# Replacements in an antibody Fv against primosomal replication protein N

This site on primosomal replication protein N from Burkholderiaceae posed a mixed chemical problem. A proline-alanine-glycine turn offered little beyond backbone and small nonpolar surfaces, while the arginines nearby were long, flexible and charged.

Target sequence: MDSRAGPVVEPRLAESGFDPVNQVRLTGELVGKETLRYTPAGIPILDARLAHRCEVTQAGHRRQVEFDIALSFSGPLAQRADGLRLGQAIDAIGFLAPRRRQSKSLTLHVTRYAAIDPASHEPNSN

Starting Fv: VH: EVQLVESGGGLVQPGGSLRLSCAASGLLVRDNALRWVRQAPGKGLEWVSLINIDGNTFYADSVKGRFIISRHNSKNILYLQMNSLRAEDTAVYFCARVDDDLPSGVWGQGTAVTVSA VL: DIQLTQSPSFLSASVGDRVTITCRASQGIYDDLAWYQQKPGRAPKLLIYAADSLQSGVPSRFSGSGSGTVFTLTISSLQPEDFATYYCQQAFPLPVTFGQGTKLEIK

Modelled complex:
Amino acid sequence: MDSRAGPVVEPRLAESGFDPVNQVRLTGELVGKETLRYTPAGIPILDARLAHRCEVTQAGHRRQVEFDIALSFSGPLAQRADGLRLGQAIDAIGFLAPRRRQSKSLTLHVTRYAAIDPASHEPNSN
Amino acid sequence: EVQLVESGGGLVQPGGSLRLSCAASGLLVRDNALRWVRQAPGKGLEWVSLINIDGNTFYADSVKGRFIISRHNSKNILYLQMNSLRAEDTAVYFCARVDDDLPSGVWGQGTAVTVSA
Amino acid sequence: DIQLTQSPSFLSASVGDRVTITCRASQGIYDDLAWYQQKPGRAPKLLIYAADSLQSGVPSRFSGSGSGTVFTLTISSLQPEDFATYYCQQAFPLPVTFGQGTKLEIK
Repeated sequence: MDSRAGPVVEPRLAESGFDPVNQVRLTGELVGKETLRYTPAGIPILDARLAHRCEVTQAGHRRQVEFDIALSFSGPLAQRADGLRLGQAIDAIGFLAPRRRQSKSLTLHVTRYAAIDPASHEPNSN
Repeated sequence: EVQLVESGGGLVQPGGSLRLSCAASGLLVRDNALRWVRQAPGKGLEWVSLINIDGNTFYADSVKGRFIISRHNSKNILYLQMNSLRAEDTAVYFCARVDDDLPSGVWGQGTAVTVSA
Repeated sequence: DIQLTQSPSFLSASVGDRVTITCRASQGIYDDLAWYQQKPGRAPKLLIYAADSLQSGVPSRFSGSGSGTVFTLTISSLQPEDFATYYCQQAFPLPVTFGQGTKLEIK
């Protein structure tokens, strides 16, 4: 049945042509890493923390941005990421979601990542 | 309809071996995580083992090194090979499906194993 | 490993009573707790998952609550078919652990 100026407009975001997007890319340094754990169905989960730092322009002003964020890796990606060491620079792509449906904080659920070459962090010596 | 049916239980001497089967219908064992849970007479439930979708296996400390979980994808059967059996392994053994996203209440009805001289 | 301790271990009650069973975890497990019902000679039946979510086909007189380390199963008005043993379970992380069970008998 139709939604009129009454009670249903907001649940119909998809009718307006809105397709949800939830993709985040962050670079940073691995500053925490837990041990691998396994879900009830035996899926490996690796919990970690990324320290992010950058400068952005917002409303014409430069702003320093610095924060830590929880990362979560799952499945084969978690097994590969378990080999990362603290201090490793990474470029991570994933989506934001609570770790659990009741959590008040967001975690970056990593879908892919690349380790950043340590030479990329050093001044050009030549 | 999804069903799991265990078989292969029986009486066995300490130190002996036995292989349990869990025949699945309405689901494919290769596409599901499956577990074994046991219950000694008059006692509570005890998790025994899990095989995940990728074929990786997990065991309770009490059975590690003695029990082997496996599956035969084309026969659609989950197995539990039990070796070096002890009196403490006497129990009814259940197989069950596990799902991280949508819990399943799918359990078999159990097969009884008695380890006695 | 995470230990689950149920209380009481044994409970006697009458049809129509409100019954409460508690499960305590040895460390925080968020809402990763399930409740099972088991009758003699039968497989366990899932009642509640994620601490408070009712499994399909389970009567609404069953409810779950709690998070972290303390969880509760409540039967609001006991029926004759509810006399059984009840188990809590945690399954994340592995290894899976169960409470020792609560046997609910007719008074």

All structures and binding outcomes here were computed, not measured. Numbering runs sequentially along each chain, and binder residues are marked heavy or light. Each candidate was made from the incumbent, the best design so far.

## Heavy N52L and F58I

The first candidate combined heavy N to L at position 52 with F to I at 58. Heavy N52 had hydrogen-bonded to the target G42 backbone, and heavy F58 had rested against target Y38 and G42. Against the starting design, the predicted outcome was a large loss. No reliable pose emerged, and either the missing amide or the missing ring could have been responsible.

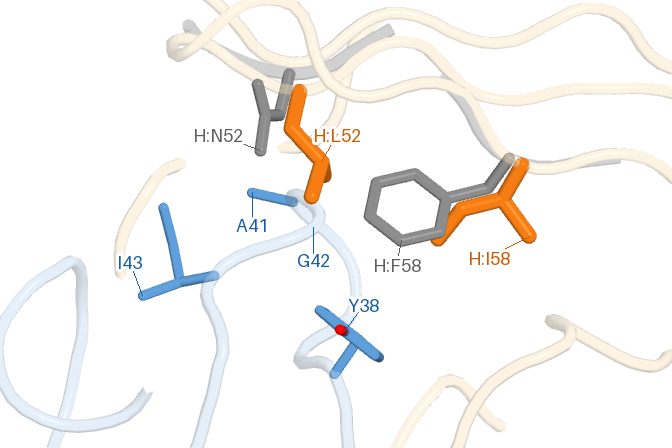
Heavy N52L and F58I are overlaid on the earlier pose, with old side chains gray, new ones orange, and target Y38, A41, G42 and I43 blue. The close-ups each come from a single predicted structure, whose polar contacts are dashed; the text goes by what most predictions agree on, which may be fewer bonds.

## Light F92E

Light F to E at position 92 replaced a ring touching target Y38, T39, P40 and I45. The modelled binder became less sticky. The glutamate formed a salt bridge with target R37 but left Y38 and I45, and light D52 lost its bridge to target R101. The new charge pair apparently could not repay those losses.

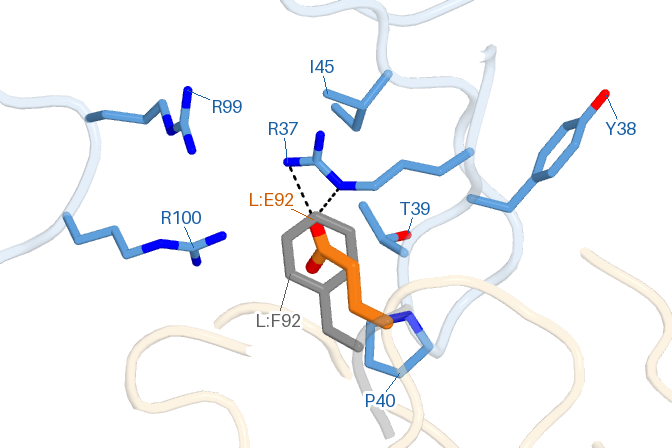
Light F92E is shown with target R37 through P40 and I45.

## Heavy D100E with light D52N, A91G and P93Y

Heavy D to E at position 100 accompanied light D to N at 52, A to G at 91 and P to Y at 93. Respectively, the old residues had hydrogen-bonded to target T39 and the A41 backbone, paired with R101, grazed P40 and contacted R37. Predicted binding was weaker than the incumbent's.

Heavy E100 only brushed target A41 and I43, suggesting that it was too long for the old hydrogen bonds. Light N52 traded the salt bridge for a hydrogen bond to target Q102, another possible cost.

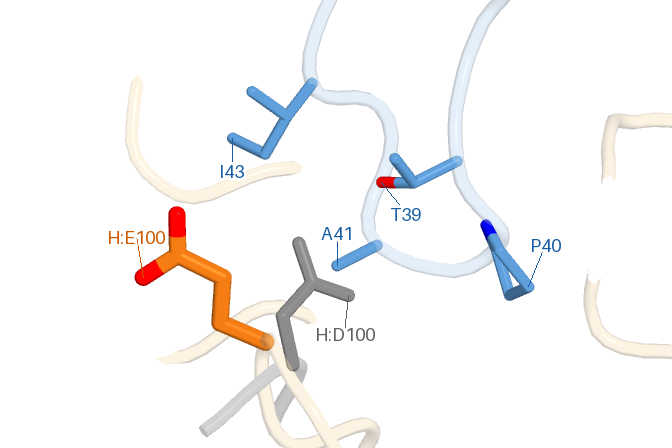
Heavy D100E is shown with target T39, P40, A41 and I43.

## Heavy F58L

Heavy F to L at position 58 removed the ring beside target Y38 and G42. The computed call was a large loss, with no dependable pose. Leucine kept the hydrophobicity, so the ring's flat face or reach probably mattered, consistent with the earlier isoleucine candidate.

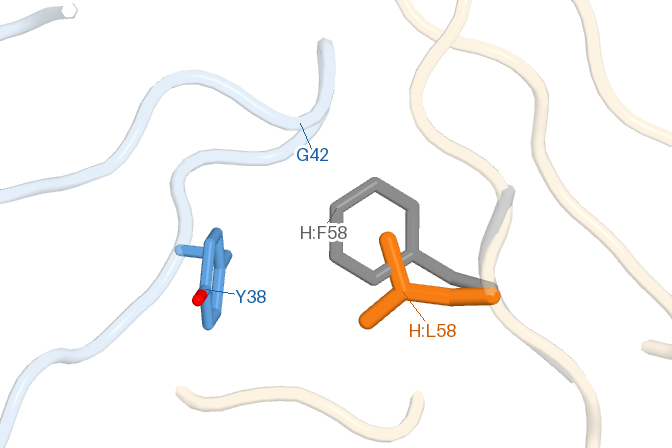
Heavy F58L is overlaid on the earlier pose beside target Y38 and G42.

## Heavy L50K with light F92W

Heavy L to K at position 50 altered a contact with target A41, while light F to W at 92 enlarged the ring against target Y38, T39, P40 and I45. Predicted binding weakened sharply, and the Fv could not be placed with confidence. Burying a charge and crowding the strand were both plausible causes.

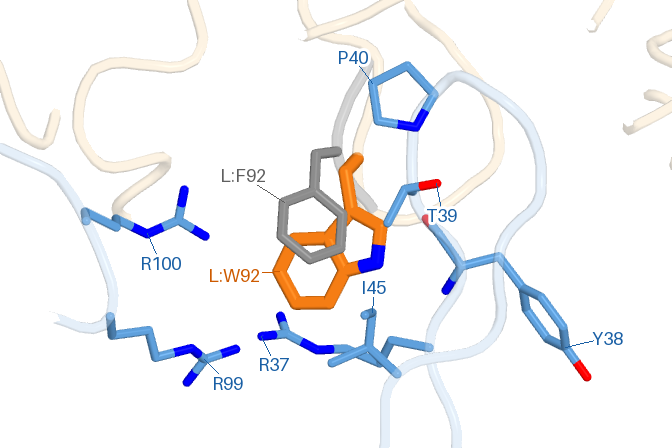
Light F92W is overlaid on the earlier pose near target R37 through P40 and I45.

## Light D31Y and D52G

Light D to Y at position 31 and D to G at 52 removed two acids, the first touching target Q102 and the second paired with R101. The model gave much weaker binding. The tyrosine still met target Q102, but the glycine held no steady contact and the pose moved. The salt bridge may have helped orient the Fv.

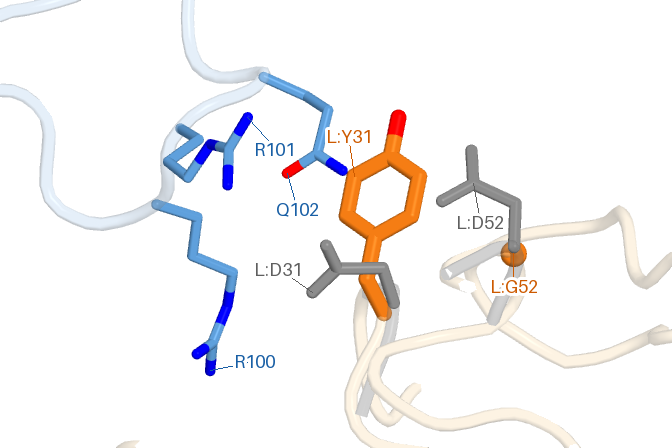
Light D31Y and D52G are shown with target R100, R101 and Q102.

## Heavy N56E and D100T with light S53G and L94P

This candidate carried heavy N to E at position 56 and D to T at 100, plus light S to G at 53 and L to P at 94. Heavy N56 had lacked stable contacts, and light S53 had skimmed target R101. Heavy D100 had hydrogen-bonded to target T39 and A41, and light L94 to target Y38, backbone to backbone.

The predicted outcome was a large loss, without a trustworthy pose. Proline lacks a backbone NH and may have broken the Y38 pairing, although no replacement was isolated.

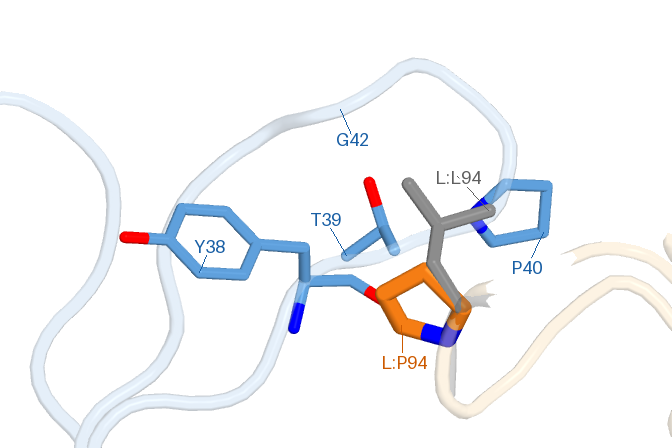
Light L94P is overlaid on the earlier pose with target Y38, T39, P40 and G42.

## Heavy N56H with light D31F

Heavy N to H at position 56 changed a residue with no steady partner, and light D to F at 31 changed one touching target Q102. The Fv was predicted to be less sticky. Contacts stayed alike and did not explain the result, though losing an acid near the target's arginines may have contributed.

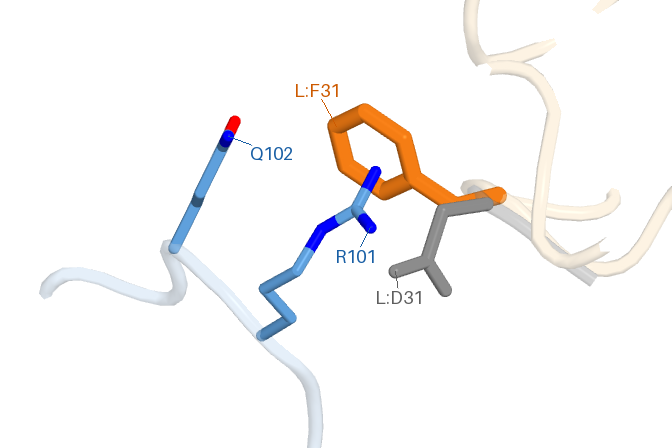
Light D31F is shown with target R101 and Q102.

## Heavy N52S with light A91T

Heavy N to S at position 52 shortened the residue hydrogen-bonded to target G42, and light A to T at 91 enlarged one grazing target P40. Computed binding was stronger, and this candidate became the incumbent. The serine touched G42 without the hydrogen bond, and the threonine still only grazed P40. The contacts left the gain unexplained, but that bond appeared dispensable.

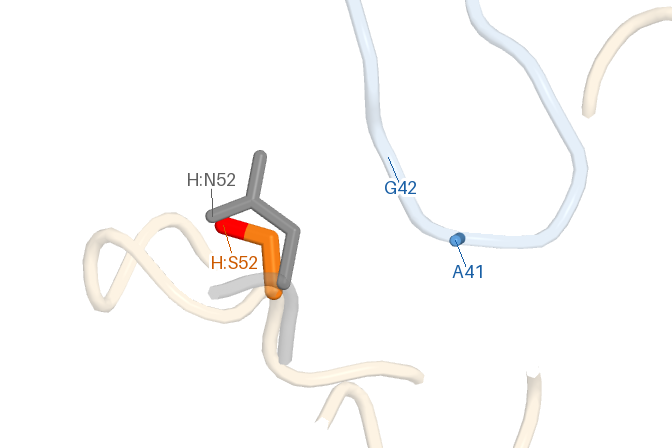
Heavy N52S is shown with target A41 and G42.

## Light P93G

Light P to G at position 93 removed a ring lying against target R37. The predicted call was essentially no change, so the incumbent stayed. The glycine skimmed target Y38 through P40. Light Y30 and D32 gained contacts with target R99, including a salt bridge, while light F92 left target Y38 and T39. These and other shifts may have cancelled out.

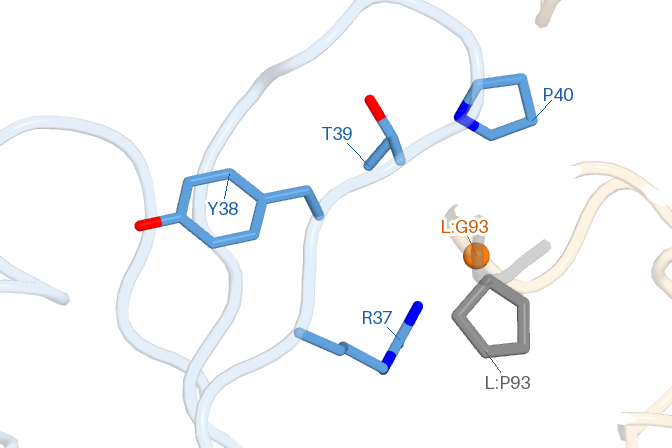
Light P93G is shown with target R37 through P40.

## Light D31T

Light D to T at position 31 removed an acid that, in this incumbent, formed a salt bridge with target R100. Predicted binding improved, and the replacement was carried forward. The threonine nestled against target Q102 and hydrogen-bonded to it, and the light A50 backbone gained a bond to the same residue. A small polar group seemed to suit this spot better than the aromatics tried earlier in combinations.

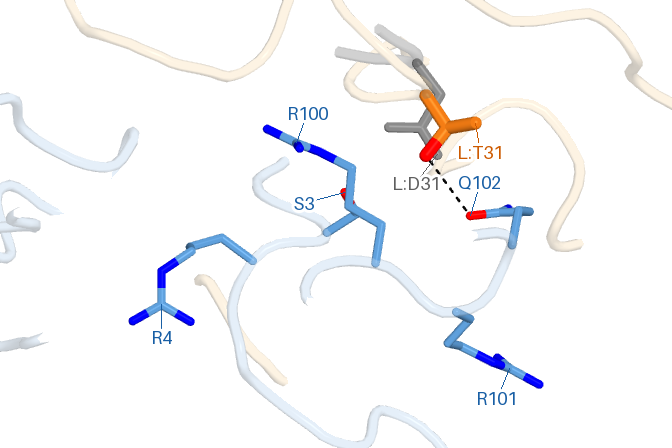
Light D31T is shown with target R100, R101 and Q102.

## Heavy V29I and N32H with light Y30L and P93K

Heavy V to I at position 29 and N to H at 32 changed residues without lasting target contacts. Light Y to L at 30 and P to K at 93 changed residues touching target R100 and R37, respectively. Together they produced tighter modelled binding and a new incumbent.

Light L30 lay against target R99 and R100, light K93 met target R37, and the light F92 backbone gained a hydrogen bond to R37. The bonds from light T31 and A50 to target Q102 disappeared. A better fit around the arginines was plausible, but no single replacement could be credited.

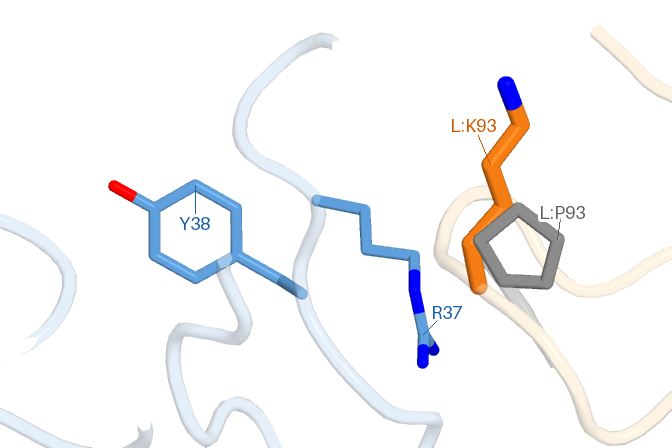
Light P93K is shown with target R37 and Y38.

## Light F92Y and K93P

Light F to Y at position 92 and K to P at 93 altered two residues contacting target R37. Against the incumbent, the predicted outcome was a large loss. The tyrosine touched more of the strand and hydrogen-bonded to target R99, but its backbone bond to R37 was absent. That absence, or the cost of burying a hydroxyl, may have outweighed the added contacts.

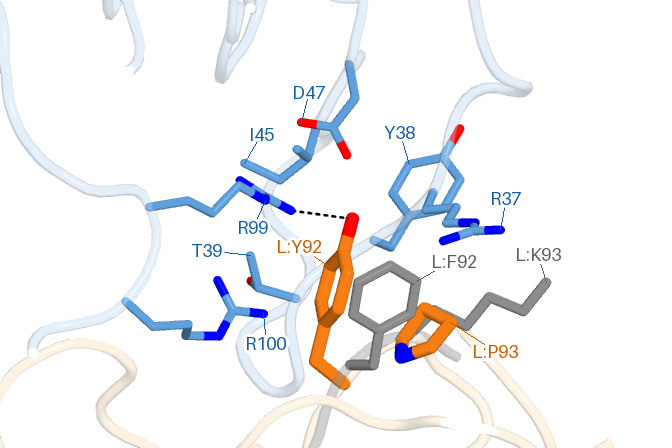
Light F92Y and K93P are shown with target R37, Y38, T39, I45 and R99.

## Heavy L50F and D101N

Heavy L to F at position 50 enlarged a residue against target P40 and A41. Heavy D to N at 101 neutralized the incumbent's hydrogen-bond partner for target T39. The modelled Fv became far less sticky. The phenylalanine also reached target G42, but heavy A33 and V98 lost their hold on the turn, and heavy N101 lost T39. The ring may have wedged the turn outward, or T39 may have preferred a charged acceptor.

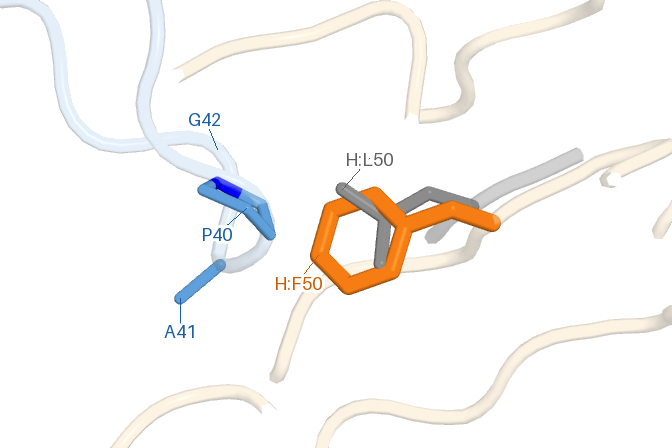
Heavy L50F is shown with target P40, A41 and G42.

## The resulting design and what the predictions favored

The best design carried heavy V29I, N32H and N52S with light Y30L, D31T, A91T and P93K. It was predicted to bind far better than the start, with a confidently modelled interface.

Final Fv: VH: EVQLVESGGGLVQPGGSLRLSCAASGLLIRDHALRWVRQAPGKGLEWVSLISIDGNTFYADSVKGRFIISRHNSKNILYLQMNSLRAEDTAVYFCARVDDDLPSGVWGQGTAVTVSA VL: DIQLTQSPSFLSASVGDRVTITCRASQGILTDLAWYQQKPGRAPKLLIYAADSLQSGVPSRFSGSGSGTVFTLTISSLQPEDFATYYCQQTFKLPVTFGQGTKLEIK

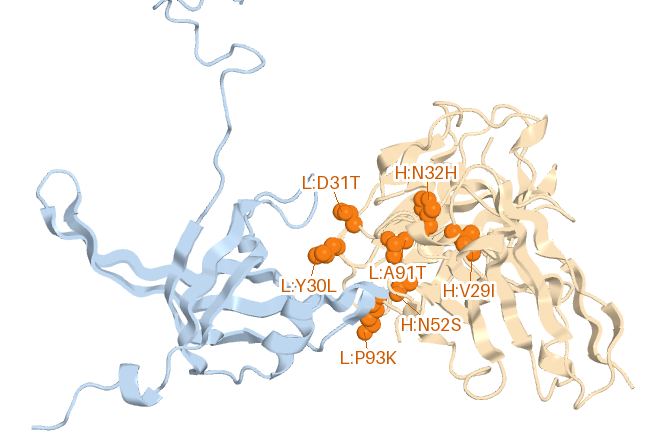
The final complex shows the target in pale blue and the binder in pale orange, with side chains changed from the start as orange spheres.

The predictions favored compact nonpolar side chains around target P40 and A41, supplied by heavy A33, L50 and V98 and light L94 and V96. They also favored phenylalanine at heavy 58 and an aspartate at heavy 100 or 101 facing target T39. Light F92 and L94 held target R37 and Y38 through backbone hydrogen bonds, with light K93 alongside R37. The target's basic loop was met by leucine at light 30 and aspartate at light 52, with threonine preferred at light 31.

Leucine at heavy 58 and glutamate at light 92 were each disfavored alone. Combined replacements argued, less directly, against charge or bulk at heavy 50, aromatics at light 31, losing the acid at light 52, larger rings at light 92 and proline at light 94.